# A minibinder against shikimate kinase

The surface that this binder covers on shikimate kinase from Alkalibacillus lies mostly toward the enzyme's C-terminal end. It includes a helix bearing charged and aromatic side chains, the loop that follows it, and a neighbouring stretch of loop and strand. The binder is a helical protein of 93 residues.

Target sequence: MTTIALIGFMGSGKTTIGQRLARSMEIPFVDTDDEIVNRVGMSVPEIFDHFGEQYFRSVESEILKSLSKKKCVVATGGGIIKLDTNRQMLRSDDFLTVWLDLTFDTVMKRIANDESRPLWNQDVEKRMSLFNSRQALYDDSSHFSVNVDGQPVEELIEEIKRYIYSYTMFGTKRQSDENR

Starting binder sequence: SREELRLLLEVIEKQIARIRRRPSHPEIVQEMKANGLPPNVVDRFDKGDETAEEMRRDLAKVRERLPEHVRDDLEFLPRLLEARERLKRELSQ

Co-folded model of the target and the binder:
Amino acid sequence: MTTIALIGFMGSGKTTIGQRLARSMEIPFVDTDDEIVNRVGMSVPEIFDHFGEQYFRSVESEILKSLSKKKCVVATGGGIIKLDTNRQMLRSDDFLTVWLDLTFDTVMKRIANDESRPLWNQDVEKRMSLFNSRQALYDDSSHFSVNVDGQPVEELIEEIKRYIYSYTMFGTKRQSDENR
Amino acid sequence: SREELRLLLEVIEKQIARIRRRPSHPEIVQEMKANGLPPNVVDRFDKGDETAEEMRRDLAKVRERLPEHVRDDLEFLPRLLEARERLKRELSQ
């Protein structure tokens, strides 16, 4: 089994769903933003302010690469798909990547006033533009997607596990030579 | 249980549909045409009418000309088709 990566727009529930999925599968959970904060020694907004986005993306890319082919669940930052090299890693056999898909309306309901996110603290028109610009990139970077609008987390976890099972049983990436 | 099989079939159908809508799908179709596969064979692949065995046979002629990530889809898709047919048979009993 490879690393299971969760991608999706802010407010899609990557951390909550990722923690629950990892617990259900009895494997470790990793949050890439937490790993970046630990490596750099400051918060995400502070990193953007002091070193800029390009630096943040370079550290993010290095952390993503280090998680390749581990047995864990990884929650990623919403902007991880901006770099082509990251998109290539996520789509490759280094990961099994799930897009947590949601509508802009749901994003607005969940995080309308969240000022802790550097690229989100803007007017609604710019928020929608950010959302739309990223949807195609999430689609391109993932092996499968699940819709998170209006679904209980428990049902989402079971749906994701069915995709993982299908990929394990019928995919090209062998986990073991178990006789079945 | 029958409900577990139905839910797995739904996932497999979504996986098949997703592979067929990827940008790589028209690349595969173009390679099939470029390598002289008959139009009816190309059309059945494009429309999703092929069996897993037909797909493996027909795509073997173009596999080496395709990028690595496209080849992964080509290996996965026939297995998904086989799984789909097995599950449909089980659910029809």

Every structure and every effect on binding described here is predicted by computation, not measured. Each design is made from, and compared with, the best one so far, called the parent. Substitutions are always in the binder.

At the start, the binder's first helix runs past the target's Tyr163, Phe144 and Asp139, while its fifth helix lies against the target's Phe170.

## The first and fifth helices

The first design has phenylalanine in place of Arg18 and asparagine in place of Arg79, and it is predicted to bind better. In the first helix, Arg18 makes a salt bridge to the target's Asp139 and hydrogen bonds to the nearby backbone. Phenylalanine gives these up, keeps the packing on the target's His143 and Phe144, and reaches Trp99 and Ser145. In the fifth helix, Asn79 escapes a like-charge encounter with the target's Arg174 and adds a hydrogen bond to the backbone of Phe170. Either substitution could explain the gain, and the pair becomes the parent.

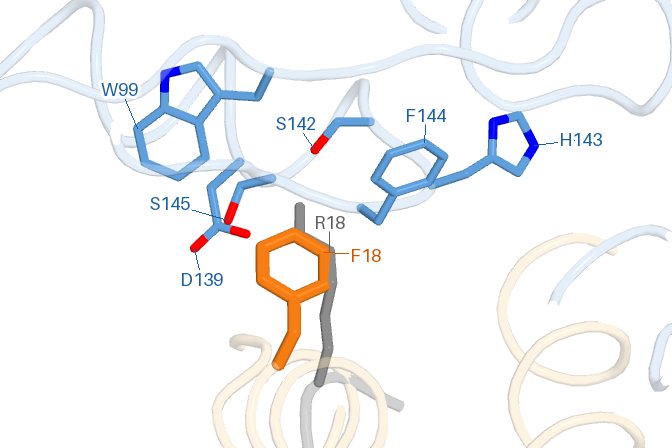
Phenylalanine in place of Arg18 near the target's Trp99, Asp139, His143 and Phe144, with the old side chain gray, the new one orange and target residues blue. Each close-up shows one of several predicted models, with close polar atoms joined by dashes; the description keeps to bonds found in a majority of the models.

Arginine in place of His25 is predicted to be harmless but no help. Neither side chain makes a lasting contact with the target from this loop after the first helix. The parent stays.

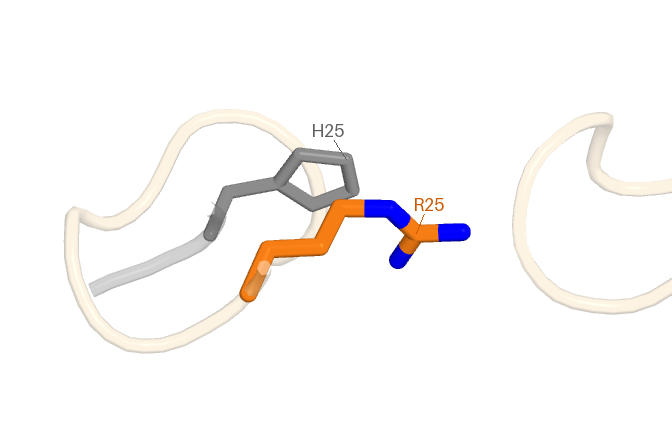
Arginine in place of His25, with no target residue near enough to draw.

Lysine in place of Arg22, with tyrosine in place of Glu50, gives a predicted loss. Arg22, although close to the target's positive Arg91, hydrogen bonds to the backbone of Asp139, Ser142 and His143. Lysine keeps only the bond to Ser142, and the binder's Asp73 loses a salt bridge to Arg91. Position 50, in a loop, has no regular contact either way. The lost polar contacts may matter, but the substitutions cannot be judged separately.

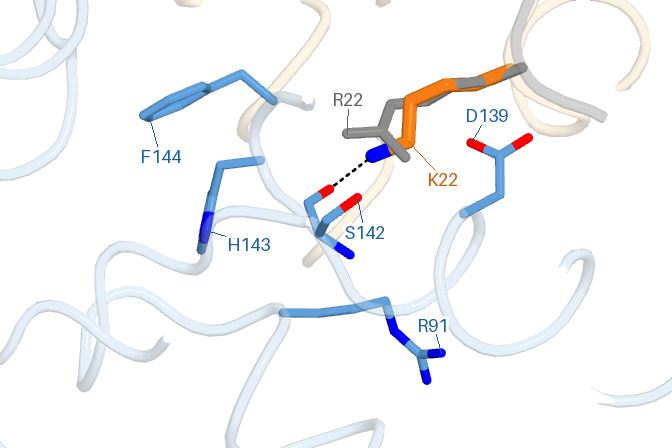
Lysine in place of Arg22, near the target's Arg91, Asp139, Ser142 and His143.

With leucine in place of Phe18, the design is predicted to bind far worse. Of the broad patch that the ring covers, leucine touches only the target's Phe144. Hydrophobicity alone seems insufficient here: a larger, flat side chain probably fits this surface better.

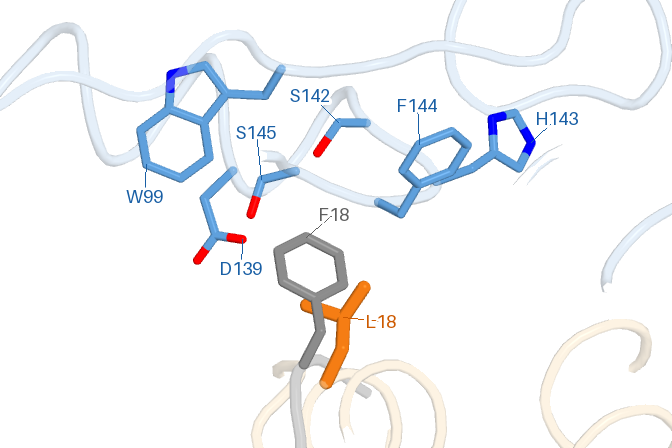
Leucine in place of Phe18, beside the target's Trp99, His143 and Phe144.

The next design has threonine in place of Val11, methionine in place of Phe76 and serine in place of Ala83. The predicted loss is large. Thr11 still meets the target's Arg162 and Tyr163, and Ser83 still meets Phe170, but each puts a hydroxyl into a packing contact. Met76 keeps the target's Tyr167 and Gly171 but loses Phe170. The binder's Arg22 and Glu75 also lose contacts. Poorer nonpolar packing is a plausible cause, though no single substitution can be blamed.

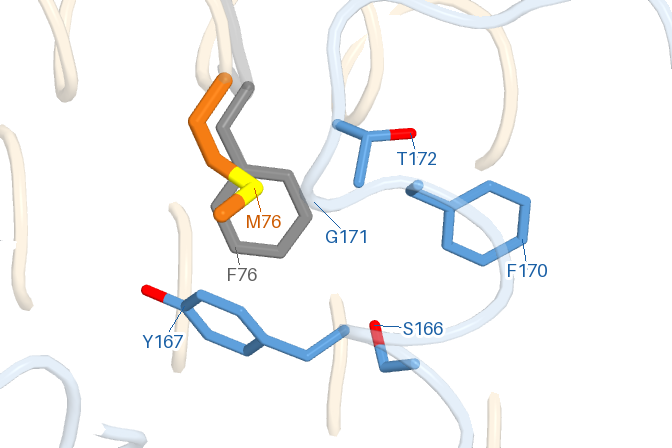
Methionine in place of Phe76, near the target's Tyr167, Phe170 and Gly171.

Isoleucine in place of Leu8, arginine in place of Lys14 and arginine in place of Phe18 together make a much poorer predicted binder. In the parent, these first-helix positions respectively pack on the target's Tyr165, pair with Glu159 and cover the Phe144 patch. The new complex cannot be modelled with confidence, so what the replacements do is unknown.

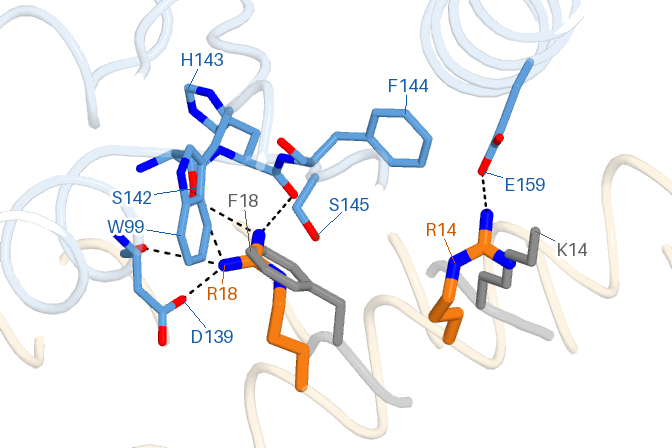
Arginine in place of both Phe18 and Lys14, with the target's Asp139, Phe144 and Glu159.

Serine in place of Asn79 is predicted to be harmful. Like asparagine, it packs on the target's Phe170 and hydrogen bonds to its backbone, so the local contacts do not explain the result. Farther away, the binder's Phe18 loses touch with the target's Trp99.

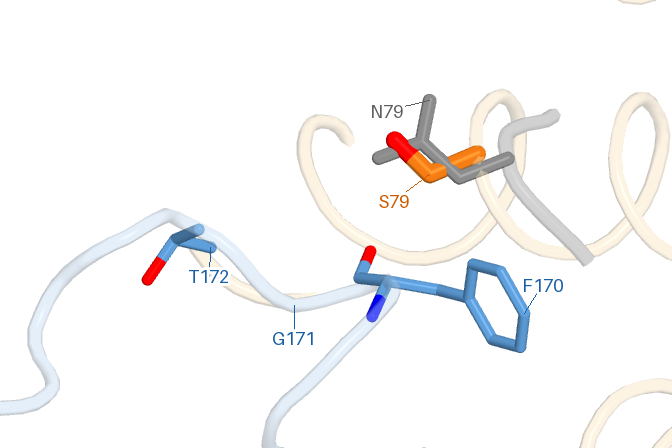
Serine in place of Asn79, beside the target's Phe170, Gly171 and Thr172.

Alanine in place of Gln15 leaves predicted binding about level. The side-chain hydrogen bond to the target's Ser166 disappears, and the binder shifts so that alanine meets Phe144 as well as Tyr163. The binder's Leu8 and Val11 gain contacts while Ile12, Arg22 and Glu75 lose some, changes that perhaps cancel. The parent keeps Gln15.

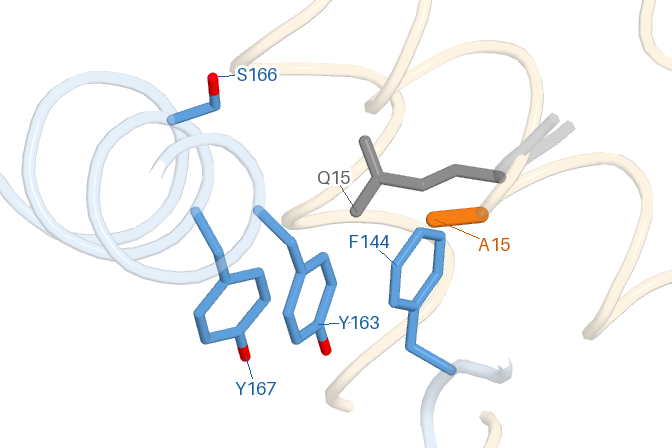
Alanine in place of Gln15, near the target's Phe144, Tyr163 and Ser166.

## The region around the target's Asp139 and Asp140

Combining lysine in place of Arg22, glycine in place of Pro23 and arginine in place of His25 gives a predicted gain. Lys22 again bonds only to the backbone of the target's Ser142, and Gly23 loses proline's marginal contact with Asp139. Arg25, however, now forms salt bridges with the target's Asp139 and Asp140.

Since Arg25 alone changes little, its neighbours probably help position it, perhaps through the backbone freedom of glycine. The binder's Phe18 also picks up the target's Ser142 and loses Trp99, so that contact appears dispensable. All three substitutions pass into the new parent.

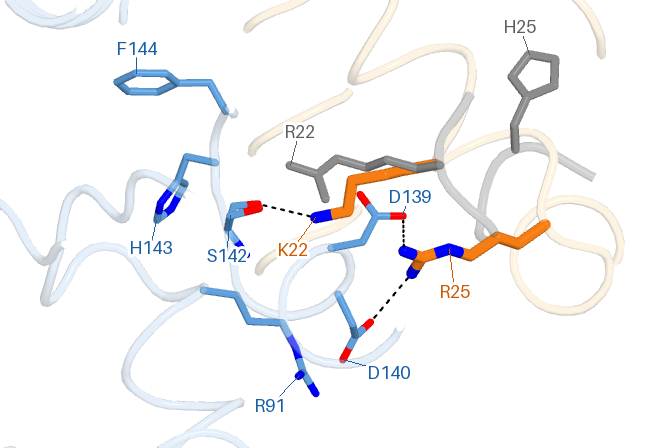
Lysine in place of Arg22 and arginine in place of His25, near the target's Asp139, Asp140 and Ser142.

Glutamate in place of Arg25 is predicted to bind worse. The salt bridges vanish, and a negative charge now sits close to the target's Asp139. This supports the inference that the acidic patch favors a positive partner.

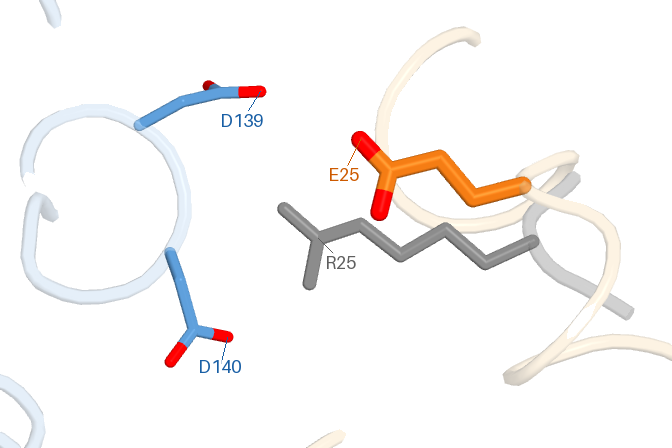
Glutamate in place of Arg25, with the target's Asp139 and Asp140.

A design with serine in place of Lys14, histidine in place of Arg25 and serine in place of Glu75 shows a large predicted loss. Ser14 touches the target's Tyr163 but gives up the salt bridge to Glu159, and His25 no longer holds either aspartate. Position 75 only grazes the target's Thr172, before and after. The missing charge pairs are the likely cause, in unknown shares.

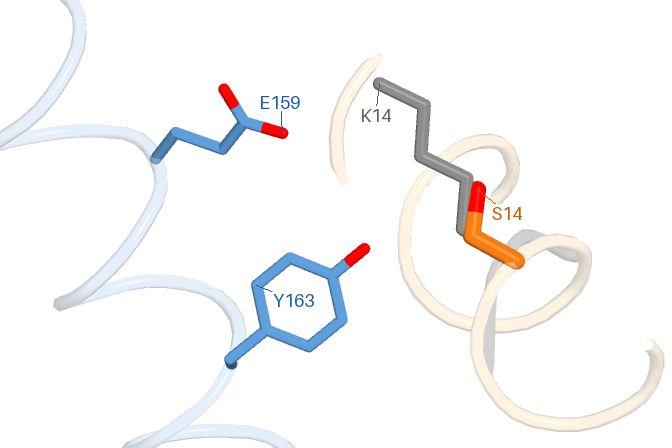
Serine in place of Lys14, near the target's Glu159 and Tyr163.

## The aromatic patches and their edges

Asparagine in place of Arg63, with phenylalanine in place of Leu80, is predicted to be harmful. Position 63, in the fourth helix, makes no lasting target contact. Leu80 only brushes the target's Ser166, whereas phenylalanine packs on Tyr167, Phe170 and Gly171. Meanwhile, the binder's Gln15 trades the target's Tyr163 and Ser166 for the backbone of His143, and the binder's Arg56 approaches the target's like-charged Arg174. The added bulk may disturb the fit, although Asn63 could also contribute.

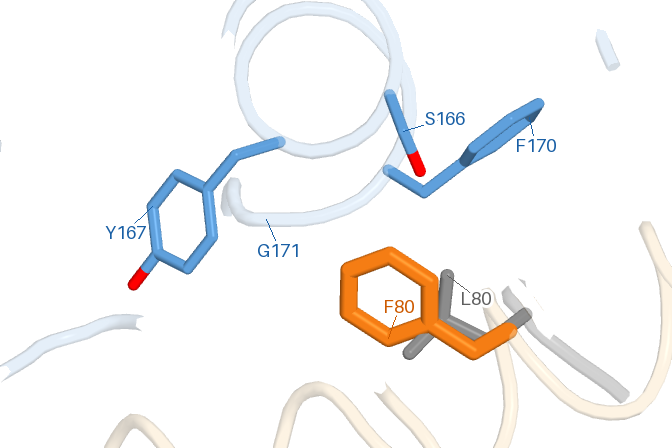
Phenylalanine in place of Leu80, near the target's Ser166, Tyr167 and Phe170.

Alanine in place of Val11 and tyrosine in place of Phe18 yield a far poorer predicted binder. The shorter Ala11 keeps the target's Tyr163 but loses Arg162. Tyr18 retains the ring's packing and adds hydrogen bonds to the target's Asp139 and Ser142. Those bonds may not repay the cost of taking a hydroxyl out of water, or the lost valine packing may dominate.

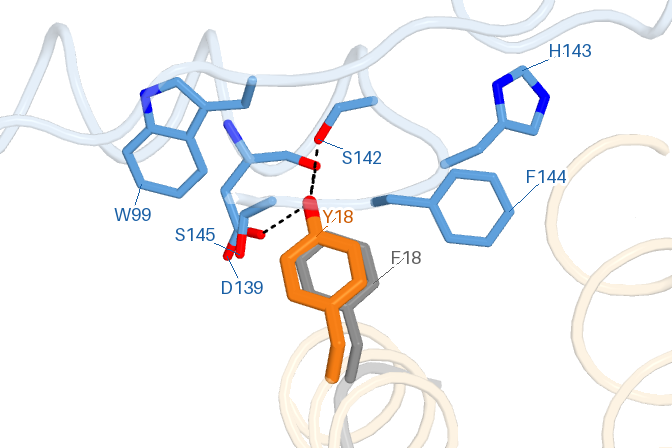
Tyrosine in place of Phe18, near the target's Asp139, Ser142, His143 and Phe144.

Isoleucine in place of Leu74 is predicted to be helpful. Neither side chain makes a lasting target contact from this fifth-helix position, but the preceding loop gains some. The binder's Glu68 leaves the target's like-charged Asp93 and pairs with Arg91, while the binder's His69 packs on and hydrogen bonds to Asp140. The effect seems indirect, perhaps through altered packing within the binder. This design becomes the parent.

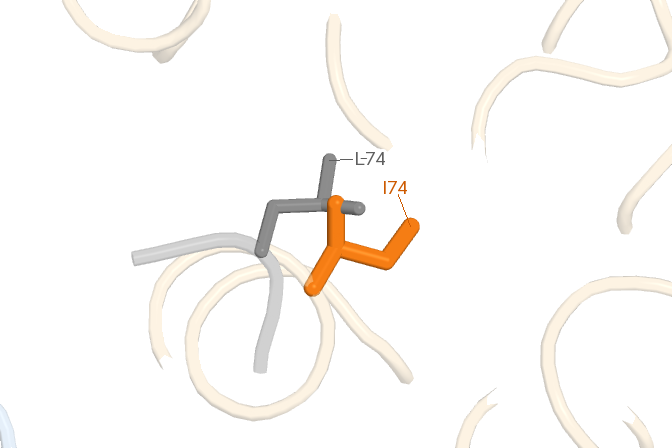
Isoleucine in place of Leu74, with no target residue close enough to show.

Arginine in place of Lys22 brings a predicted loss. Both hydrogen bond to the backbone of the target's Asp139 and Ser142, but arginine lacks lysine's packing on Asp139 and Asp140. The binder's Glu68 and His69 also lose their polar bonds to the target's Arg91, and His69 its bond to Asp140. Lysine seems to suit this loop arrangement, even though it features in a predicted loss on an earlier parent.

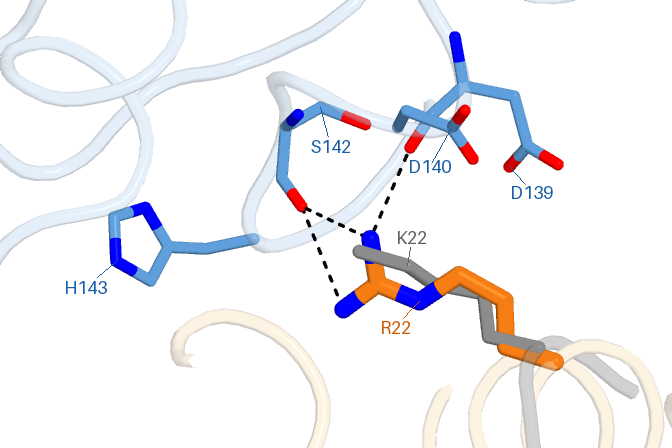
Arginine in place of Lys22, near the target's Asp139, Asp140, Ser142 and His143.

## The whole interface

The best design carries Phe18, Lys22, Gly23, Arg25, Ile74 and Asn79. It is predicted to bind far better than the starting design, and its interface is modelled with confidence.

Final binder sequence: SREELRLLLEVIEKQIAFIRRKGSRPEIVQEMKANGLPPNVVDRFDKGDETAEEMRRDLAKVRERLPEHVRDDIEFLPNLLEARERLKRELSQ

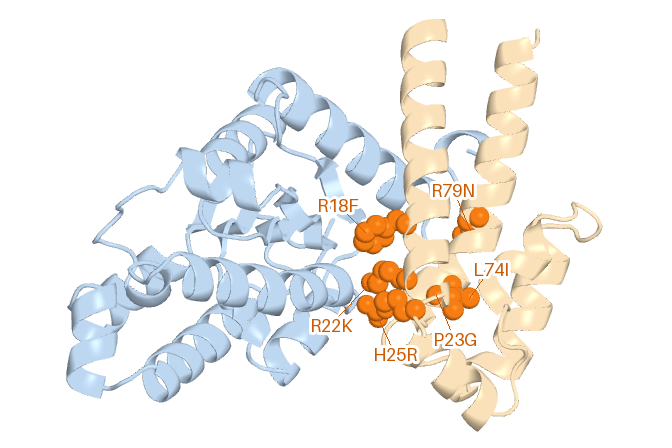
The final complex, with the target pale blue, the binder pale orange and side chains that differ from the start as orange spheres.

The predictions favor nonpolar packing bordered by complementary charges. Binder position 18 suits phenylalanine, lying on the target's Ser142, His143 and Phe144. Val11 covers the target's Arg162 and Tyr163, while Ile12, Phe76 and Ala83 gather around the target's Phe170, whose backbone bonds to the binder's Asn79.

At the edges, positive side chains at binder positions 14, 21 and 25 pair with the target's Glu159, Asp139 and Asp140. The models prefer Lys22, Gly23 and Arg25 as a set, and Ile74 apparently helps the binder's Glu68 and His69 reach the target's Arg91 and Asp140.

The predictions argue against leucine at binder position 18, a negative charge at 25, serine at 79 and, in the final setting, arginine at 22. Smaller or more polar residues at 11, loss of the ring at 76 and extra bulk at 80 are also suspect, though each is tested only alongside other substitutions.